# Interface substitutions in an antibody Fv against a ParB-like nuclease domain-containing protein

The target was a ParB-like nuclease domain-containing protein, possibly represented here by a single domain.

Target sequence: MAERKINTEIWLKNPRHSNYPAAADYLDLLLPRSRVQKIVAELKKEKTVLKKAKDILRASQLPLLPPENIHVKENIAKVKSGKKLSPVLLVRSERLIIADGYHRVCSIYYLSEDFDIPCRITDNR

The binder was an Fv comprising heavy (HC) and light (LC) variable domains, numbered sequentially along each chain.

Starting sequences: VH: EVQLQQSGAELVKPGASVKLSCTASGFTFRDSSMHWVKQRPEQGLEWIGRIIPYLGFIKYDPKFQGKATITADTSSNTAYLQLSSLTSEDTAVYYCARNDGLLYWGQGTTLTVSS VL: DIVLTQSQKFMSTSVGDRVSVTCKASQNIDVYLAWYQQKPGQSPKALIYSATDRASGVPDRFTGSGSGTDFTLTISNVQSEDLAEYFCQQNYEAPLTFGGGTKLEIK

Computed backbone of the complex, before any changes:
């Protein structure tokens, strides 16, 4: 069995630079600023790994957004047109926090719940 | 190991259509996109388009819109390139390629359009 | 469309030499550049992907470098079997595009 690689037809190899400030803005609602800064710094250092869309949703306990959601539709349109999606940013806590990429996870789930999503993951500490 | 086997050389008349095939083995068709590339000696390599067979998502270079039709049959692990309204400009070697971070190329199919 | 320019169409060298083939992109493509070798009468063979990563079975004398807009394929200790044309190719966005190629002649 060959090791699975990031499908660069669909995904950037690394998260866009702008995804880290977006993750920080979301995490600021949940955690103190000093911890958010540490978490984001660690995410920038993490290797990108693959996790299935269905597993991310289950671990986060977040609902699957409807296919009519404008951002979900936008992401599916990007895949169709040959534009790439940015890997997602995750934080381990009591539940998995999707710090950036929730719409992208939902979009890929509609394409296939078993599709791999490149992500970076670190601990909440 | 990934292997791509392309259909044999074609000699066709102007105005006709032709359908070239590319059969893959050694991977699941679901996880890969299949690309078609045209090569002429003085024009180099030109990307025609690609299909993501599992999803049915197709993208063409605008230069080939209307000339090329890409399809796939996931049950036979085969991708197809149909070229319509053939002219001498369509004389070329046509490659299929699997994209898995880099392109794995088939052996090529020579198409000659001649009256 | 993203244009890839290989400024040297032809290069001539000798066995044992070190040569560099360059590729310049018309916009920032990060690391989404590959290098292919095409020997006379054969289909292209992958050498480098993601700008620097060597494909399976490719000798260590082939190295890729660069990011953004400027990329280089370096062949050290050139061998007679390296007689080929070398193409860069971007996989940043569709339509995928190729450089015009650099033909390497071995004396």
């Amino acid at each position: 069995m060959a090791e699975r690689k990031i499908n660069t037809e669909i995904w950037l190899k690394n998260p866009r630079h702008s995804n880290y400030p977006a993750a920080a803005d979301y995490l600021d609602l949940l955690l103190p600023r000093s911890r958010v800064q540490k978490i984001v710094a660690e995410l920038k250092k993490e290797k990108t790994v693959l996790k299935k869309a269905k597993d991310i949703l289950r671990a986060s306990q977040l609902p699957l957004l409807p296919p009519e959601n404008i951002h979900v539709k936008e992401n599916i349109a990007k895949v169709k047109s040959g534009k790439k999606l940015s890997p997602v940013l995750l934080v381990r806590s009591e539940r998995l926090i999707i710090a950036d990429g929730y719409h992208r996870v939902c979009s890929i789930y509609y394409l296939s719940e078993d599709f791999d999503i490149p992500c970076r993951i670190t601990d909440n500490r | 190991e990934v292997q791509l086997q392309q259909s044999g050389a074609e000699l066709v008349k102007p105005g006709a259509s032709v359908k070239l095939s590319c059969t893959a083995s050694g991977f699941t068709f679901r996880d890969s996109s299949m690309h078609w590339v045209k090569q002429r000696p003085e024009q180099g390599l030109e990307w025609i388009g690609r299909i993501i067979p599992y999803l049915g998502f197709i993208k063409y270079d605008p230069k080939f819109q209307g000339k090329a039709t890409i399809t796939a049959d996931t049950s036979s692990n085969t991708a197809y390139l149909q070229l319509s309204s053939l002219t001498s400009e369509d004389t070329a070697v046509y490659y299929c390629a699997r994209n898995d971070g880099l392109l794995y190329w088939g052996q090529g199919t020579t198409l000659t359009v001649s009256s | 469309d993203i244009v890839l320019t290989q400024s040297q169409k032809f290069m001539s060298t000798s066995v044992g030499d070190r040569v560099s083939v360059t590729c310049k992109a018309s916009q920032n493509i990060d690391v989404y550049l590959a290098w292919y070798q095409q020997k006379p009468g054969q289909s292209p063979k992958a050498l480098i992907y993601s700008a620097t990563d060597r494909a399976s079975g490719v000798p260590d004398r082939f190295t890729g470098s660069g990011s953004g807009t400027d990329f280089t394929l370096t062949i050290s200790n050139v061998q007679s079997e390296d007689l080929a044309e070398y193409f860069c190719q971007q996989n940043y966005e569709a339509p995928l595009t190729f450089g015009g190629g650099t033909k390497l002649e071995i004396k």

The site combined the target's helical residues I76, V79, K80, S81 and L111 with loop residues K5, T8, E9, L12, K13, N14, R16, G82, K84, S112 and F115. All structures and binding effects were model predictions, and experiments might show otherwise. Each mutant was built on and compared with the incumbent, the best design up to that point. Residues marked HC or LC belong to the binder, and all others to the target.

## HC CDR2 and LC CDR2

Substituting Y to F at HC position 54 was predicted to spare affinity for the target, and the starting design remained the incumbent. The tyrosine had rested against S112 and F115, whereas phenylalanine touched only F115. The hydroxyl and the S112 contact therefore seemed dispensable.

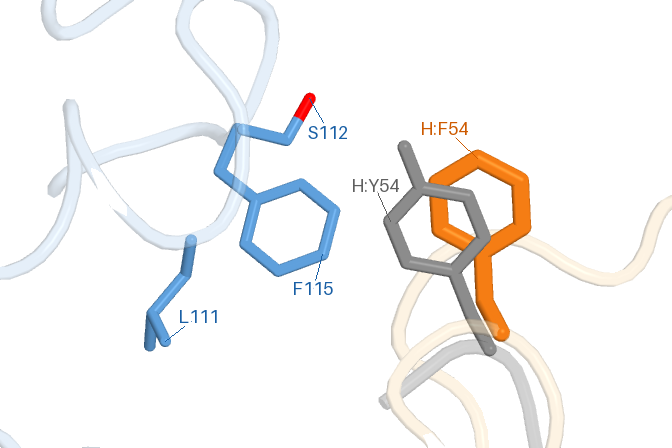
Y to F at HC position 54 beside target L111, S112 and F115, with the old side chain gray, the new one orange and target residues blue. Throughout, dashed lines are the polar contacts of just the one model drawn; a bond that most other predictions lack is treated as absent in the text.

I to N at HC position 52 was likely a setback and was not kept. The isoleucine had made no persistent target contact, and the mutant could not be placed reliably, so contacts did not explain the result. A polar amide may have been a poor replacement for a hydrophobic side chain supporting the loop.

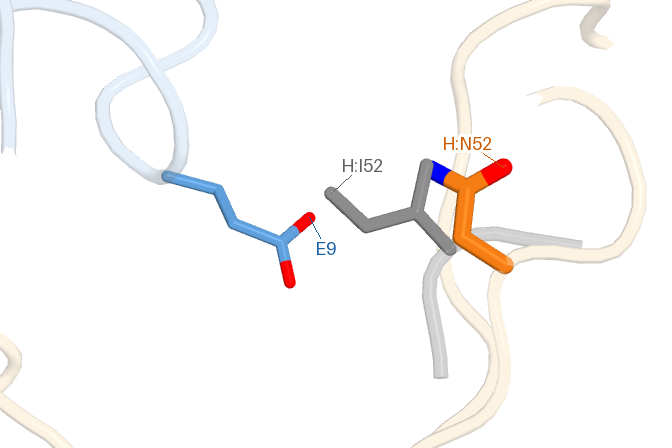
I to N at HC position 52, near target E9.

When the binder was modified by I to L at HC position 58 and D to S at LC position 53, its predicted affinity fell sharply. HC I58 had lacked a stable target contact, but LC D53 had formed a salt bridge with K13, which neutral serine cannot reproduce. Loss of that pairing was a plausible cause, although the mutant's pose was uncertain and neither substitution was tested alone. Both were discarded.

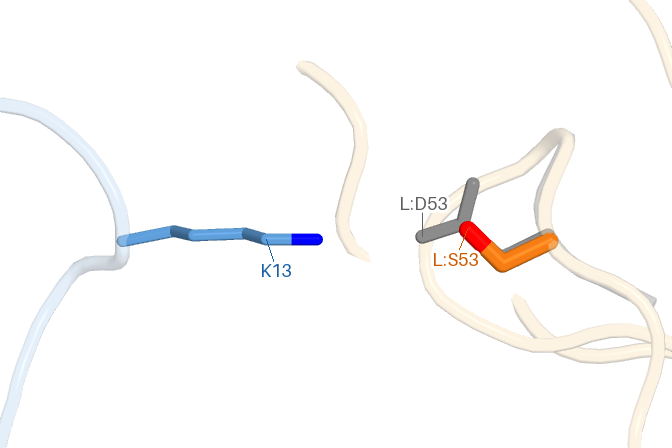
D to S at LC position 53, with target K13.

With F to Q at HC position 57, the modelled interaction suffered severely. The phenylalanine had lain against V79, K80 and L111, a helical surface offering aliphatic carbon, including the stem of the lysine. No dependable pose emerged for the mutant, but a flexible, polar glutamine would be expected to cover this surface poorly.

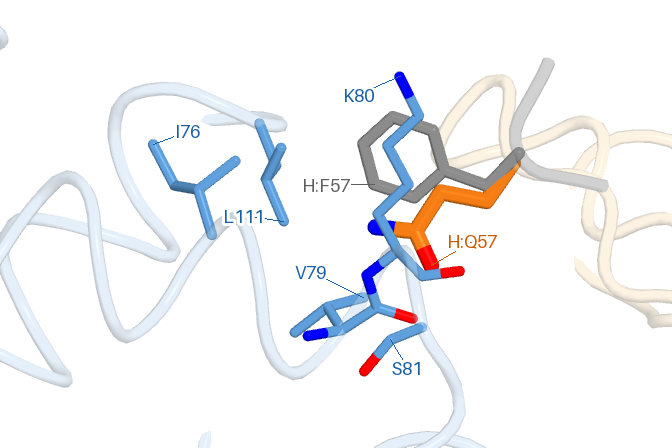
F to Q at HC position 57, with the mutant superposed on the earlier design's pose, among target I76, V79, K80, S81 and L111.

Given F to W at HC position 57, predicted binding dropped steeply, and the complex was too uncertain for new contacts to be assigned. Tryptophan is aromatic and largely nonpolar, so those properties were evidently insufficient. Its larger ring system may not have fitted the space beside V79, K80 and L111.

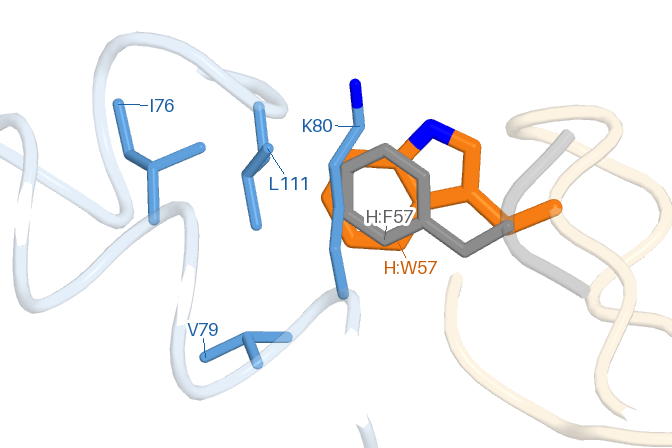
F to W at HC position 57, among target I76, V79, K80 and L111.

The substitution of F to H at HC position 57 greatly compromised computed affinity, again without a reliable pose. Histidine retains a flat ring but is smaller and more polar. Together, the three replacements suggested that this patch required both the shape and the hydrophobicity of phenylalanine, which stayed in place.

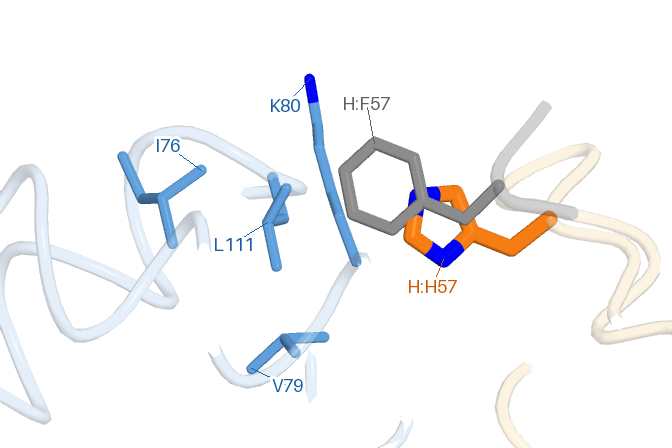
F to H at HC position 57, among target I76, V79, K80 and L111.

L to M at HC position 55 was a predicted improvement, and this mutant became the incumbent. Leucine had contacted L111 and F115, while methionine contacted only L111. Nearby, HC Y54 shifted from F115 to L111, HC F57 exchanged V79 for I76, and HC N99 gained packing against E9. The flexible, unbranched side chain may have let its neighbors resettle, although no single contact accounted for the gain.

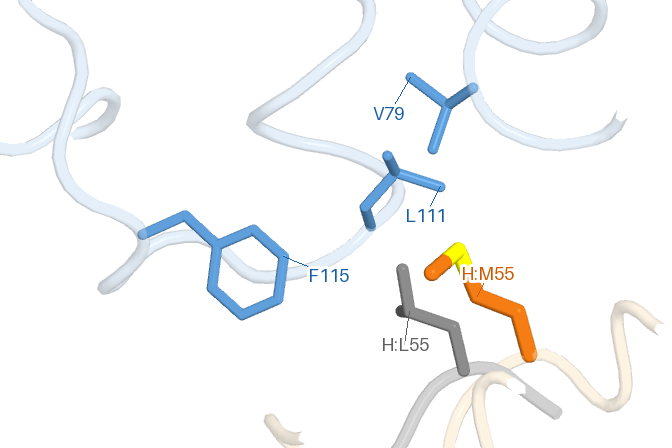
L to M at HC position 55, with target V79, L111 and F115.

## Around the target's N-terminal loop

R to K at HC position 30, combined with D to G at HC position 100, was likely a major setback and was not retained. In the incumbent, HC R30 had no lasting contact, and the lysine only grazed D114 and F115. HC D100 had made a salt bridge and a backbone hydrogen bond to K5, as well as a main-chain hydrogen bond with T8, whereas glycine merely brushed N7. A new hydrogen bond from LC Y49 to K5 did not compensate. Loss of the aspartate's contacts could explain the decline, but the two substitutions were not separated.

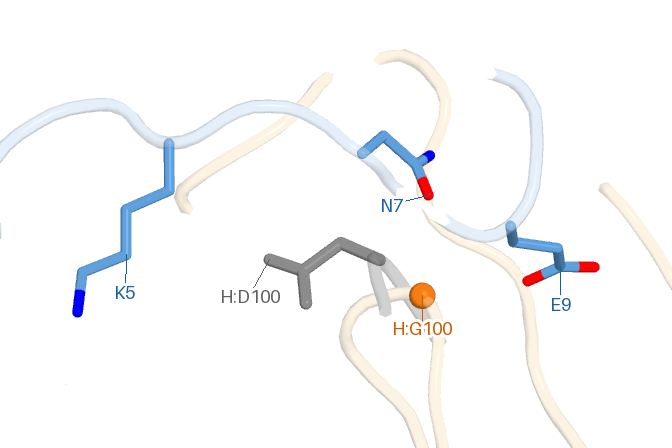
D to G at HC position 100, near target K5, N7 and E9.

After modification by Y to M at LC position 32, predicted affinity held steady, and the incumbent was unchanged. Tyrosine had packed against T8, L12 and K84 and hydrogen-bonded to the K13 backbone. Methionine kept T8 and L12 and leaned on K13, but lacked the hydrogen bond and the K84 contact. HC S33, R50 and I52 gained packing against E9 while HC N99 lost it, so gains and losses may have balanced. An aromatic ring did not appear essential here.

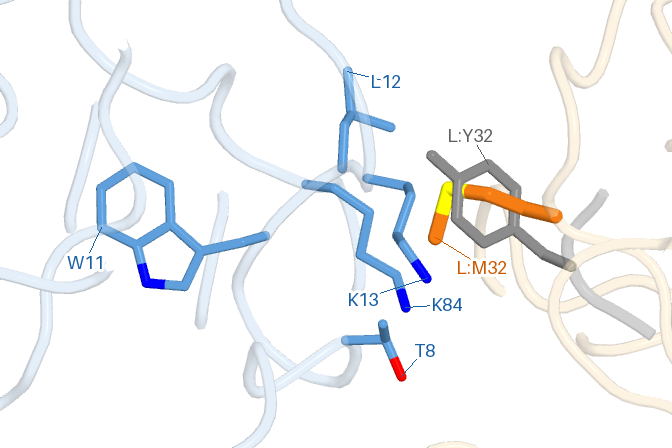
Y to M at LC position 32, among target T8, W11, L12, K13 and K84.

The computed interaction suffered greatly with N to K at HC position 99, and the asparagine was kept. It had sat against E9, and although lysine might seem a natural partner for glutamate, the mutant had no well-defined binding mode. E9 had already been engaged by HC S33, H35 and R50 in the starting design, so a long cation may have crowded the site or been repelled by HC R50.

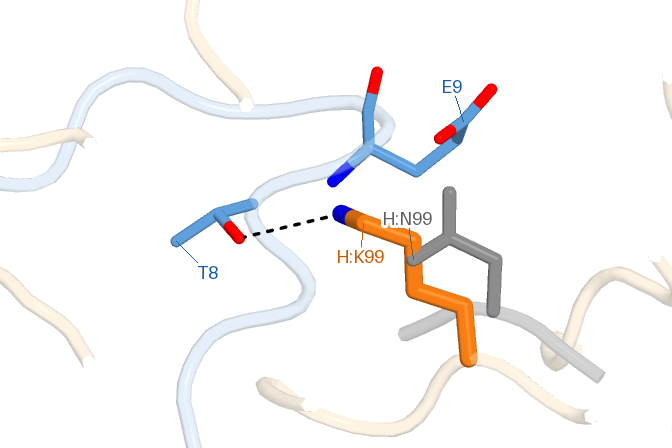
N to K at HC position 99, with target T8 and E9.

Given Y to L at LC position 49, predicted binding dropped markedly, and the substitution was rejected. This framework tyrosine had packed against K5, whereas leucine made no sustained contact. HC D100 also lost its bonds to K5 and T8, while HC R30 gained a salt bridge with D114 but approached the like-charged K52. The ring may have helped hold K5 in position for HC CDR3.

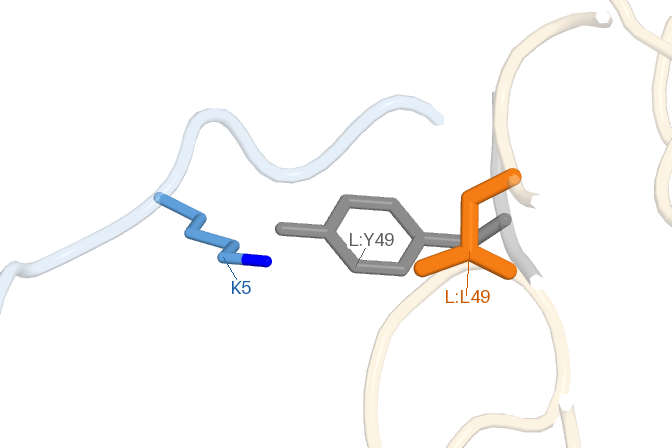
Y to L at LC position 49, beside target K5.

The substitution of Y to E at LC position 32 boosted predicted affinity, and this mutant became the incumbent. Glutamate gave up the tyrosine's packing against T8 but preserved the L12 contact and the hydrogen bond to the K13 backbone, and it replaced packing against K84 with a salt bridge. Elsewhere, HC N99 gained a hydrogen bond to T8 and HC F57 regained V79, while HC D100 lost its backbone hydrogen bonds. Since methionine had brought no benefit, a negative charge between K13 and K84 was the likely advantage.

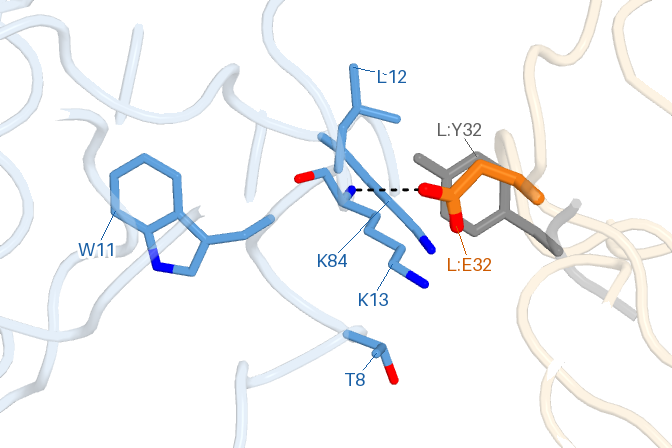
Y to E at LC position 32, among target T8, W11, L12, K13 and K84.

## The rim and the hydrophobic patch

K to R at HC position 59, together with D to S at LC position 30, was likely a setback, and neither was kept. Arginine maintained the lysine's packing against S81 and added a hydrogen bond to its backbone. Serine, however, only skimmed N14, to which the aspartate had been hydrogen-bonded. That loss may have outweighed the new bond, but the individual effects were unresolved.

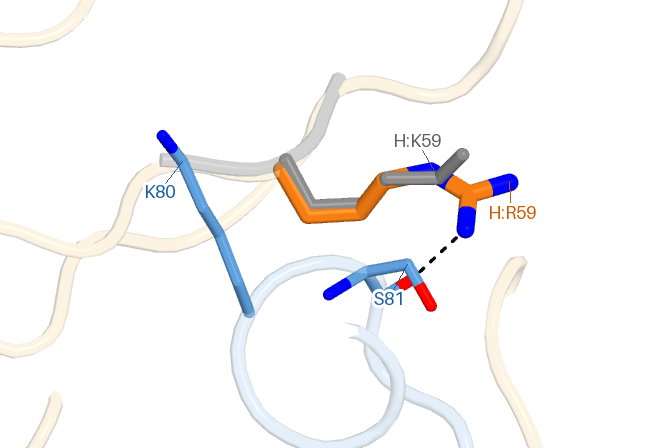
K to R at HC position 59, with target K80 and S81.

With the binder modified by D to G at HC position 100 and S to T at LC position 50, computed affinity held steady, and the incumbent stood. Threonine lay against K13 as serine had. HC D100 by then made only glancing contact with K5, and glycine made no consistent contact. The contrast with the earlier glycine mutant suggested that the aspartate mattered only while engaged, though the accompanying substitutions also differed.

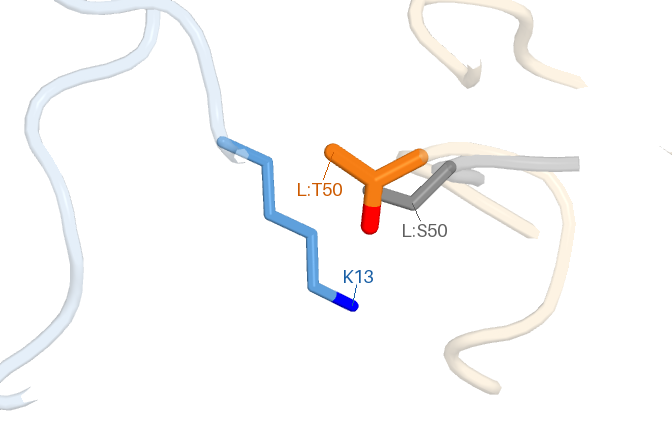
S to T at LC position 50, beside target K13.

With M to L at HC position 55 and L to F at LC position 33, the predicted interaction benefited, and both substitutions were carried forward. In the incumbent, methionine had contacted L111 and F115, and the restored leucine did the same. Neither residue at LC position 33 engaged the target consistently, and LC Y92 lost a hydrogen bond to R16, so the contacts did not explain the gain. Phenylalanine might have altered the packing beneath LC CDR1, but neither substitution could be credited alone.

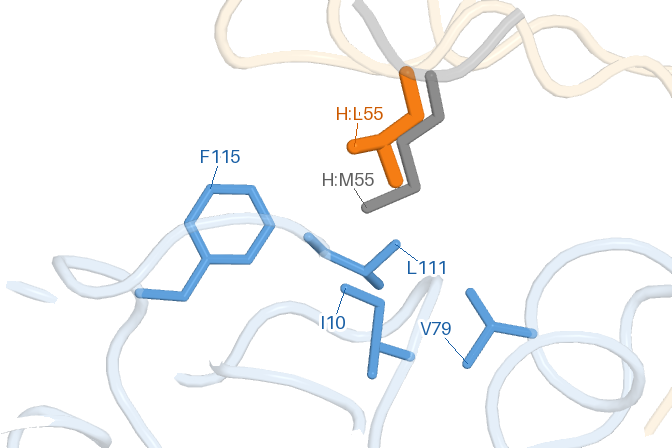
M to L at HC position 55, among target I10, V79, L111 and F115.

## The complete interface

This last mutant was the best design overall, with a confidently modelled interface and far better predicted binding than the start. Because HC position 55 had returned to leucine, it differed from the start only by Y to E at LC position 32 and L to F at LC position 33.

Final sequences: VH: EVQLQQSGAELVKPGASVKLSCTASGFTFRDSSMHWVKQRPEQGLEWIGRIIPYLGFIKYDPKFQGKATITADTSSNTAYLQLSSLTSEDTAVYYCARNDGLLYWGQGTTLTVSS VL: DIVLTQSQKFMSTSVGDRVSVTCKASQNIDVEFAWYQQKPGQSPKALIYSATDRASGVPDRFTGSGSGTDFTLTISNVQSEDLAEYFCQQNYEAPLTFGGGTKLEIK

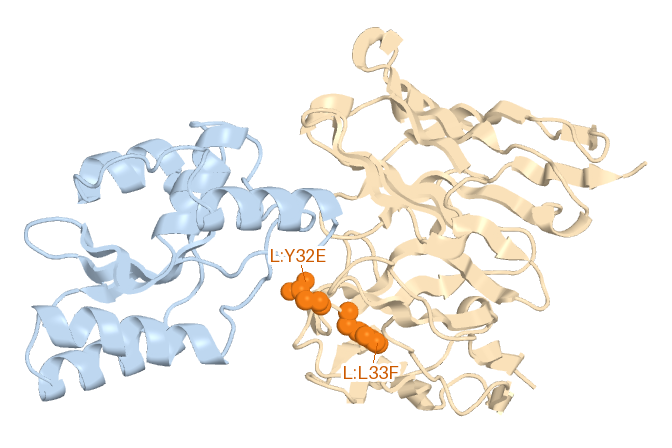
The final complex, with the target pale blue, the binder pale orange and side chains that differ from the start shown as orange spheres.

The predictions favored a binder that surrounded E9 with HC S33, H35, R50 and a compact, neutral N99, with hydrophobic I52 alongside. The patch formed by V79, K80, L111 and F115 called for nonpolar side chains: phenylalanine specifically at HC position 57, leucine or methionine at 55 depending on context, and tyrosine or phenylalanine at 54. On the LC side, the models favored acidic residues, above all glutamate at position 32 facing K84. Less directly, they supported keeping LC D53 opposite K13 and LC D30 opposite N14. LC F33 accompanied the best result without an established role.

The changes to avoid, by these predictions, were polar or bulkier residues at HC position 57, asparagine at HC position 52, lysine at HC position 99 and leucine in place of the framework tyrosine at LC position 49.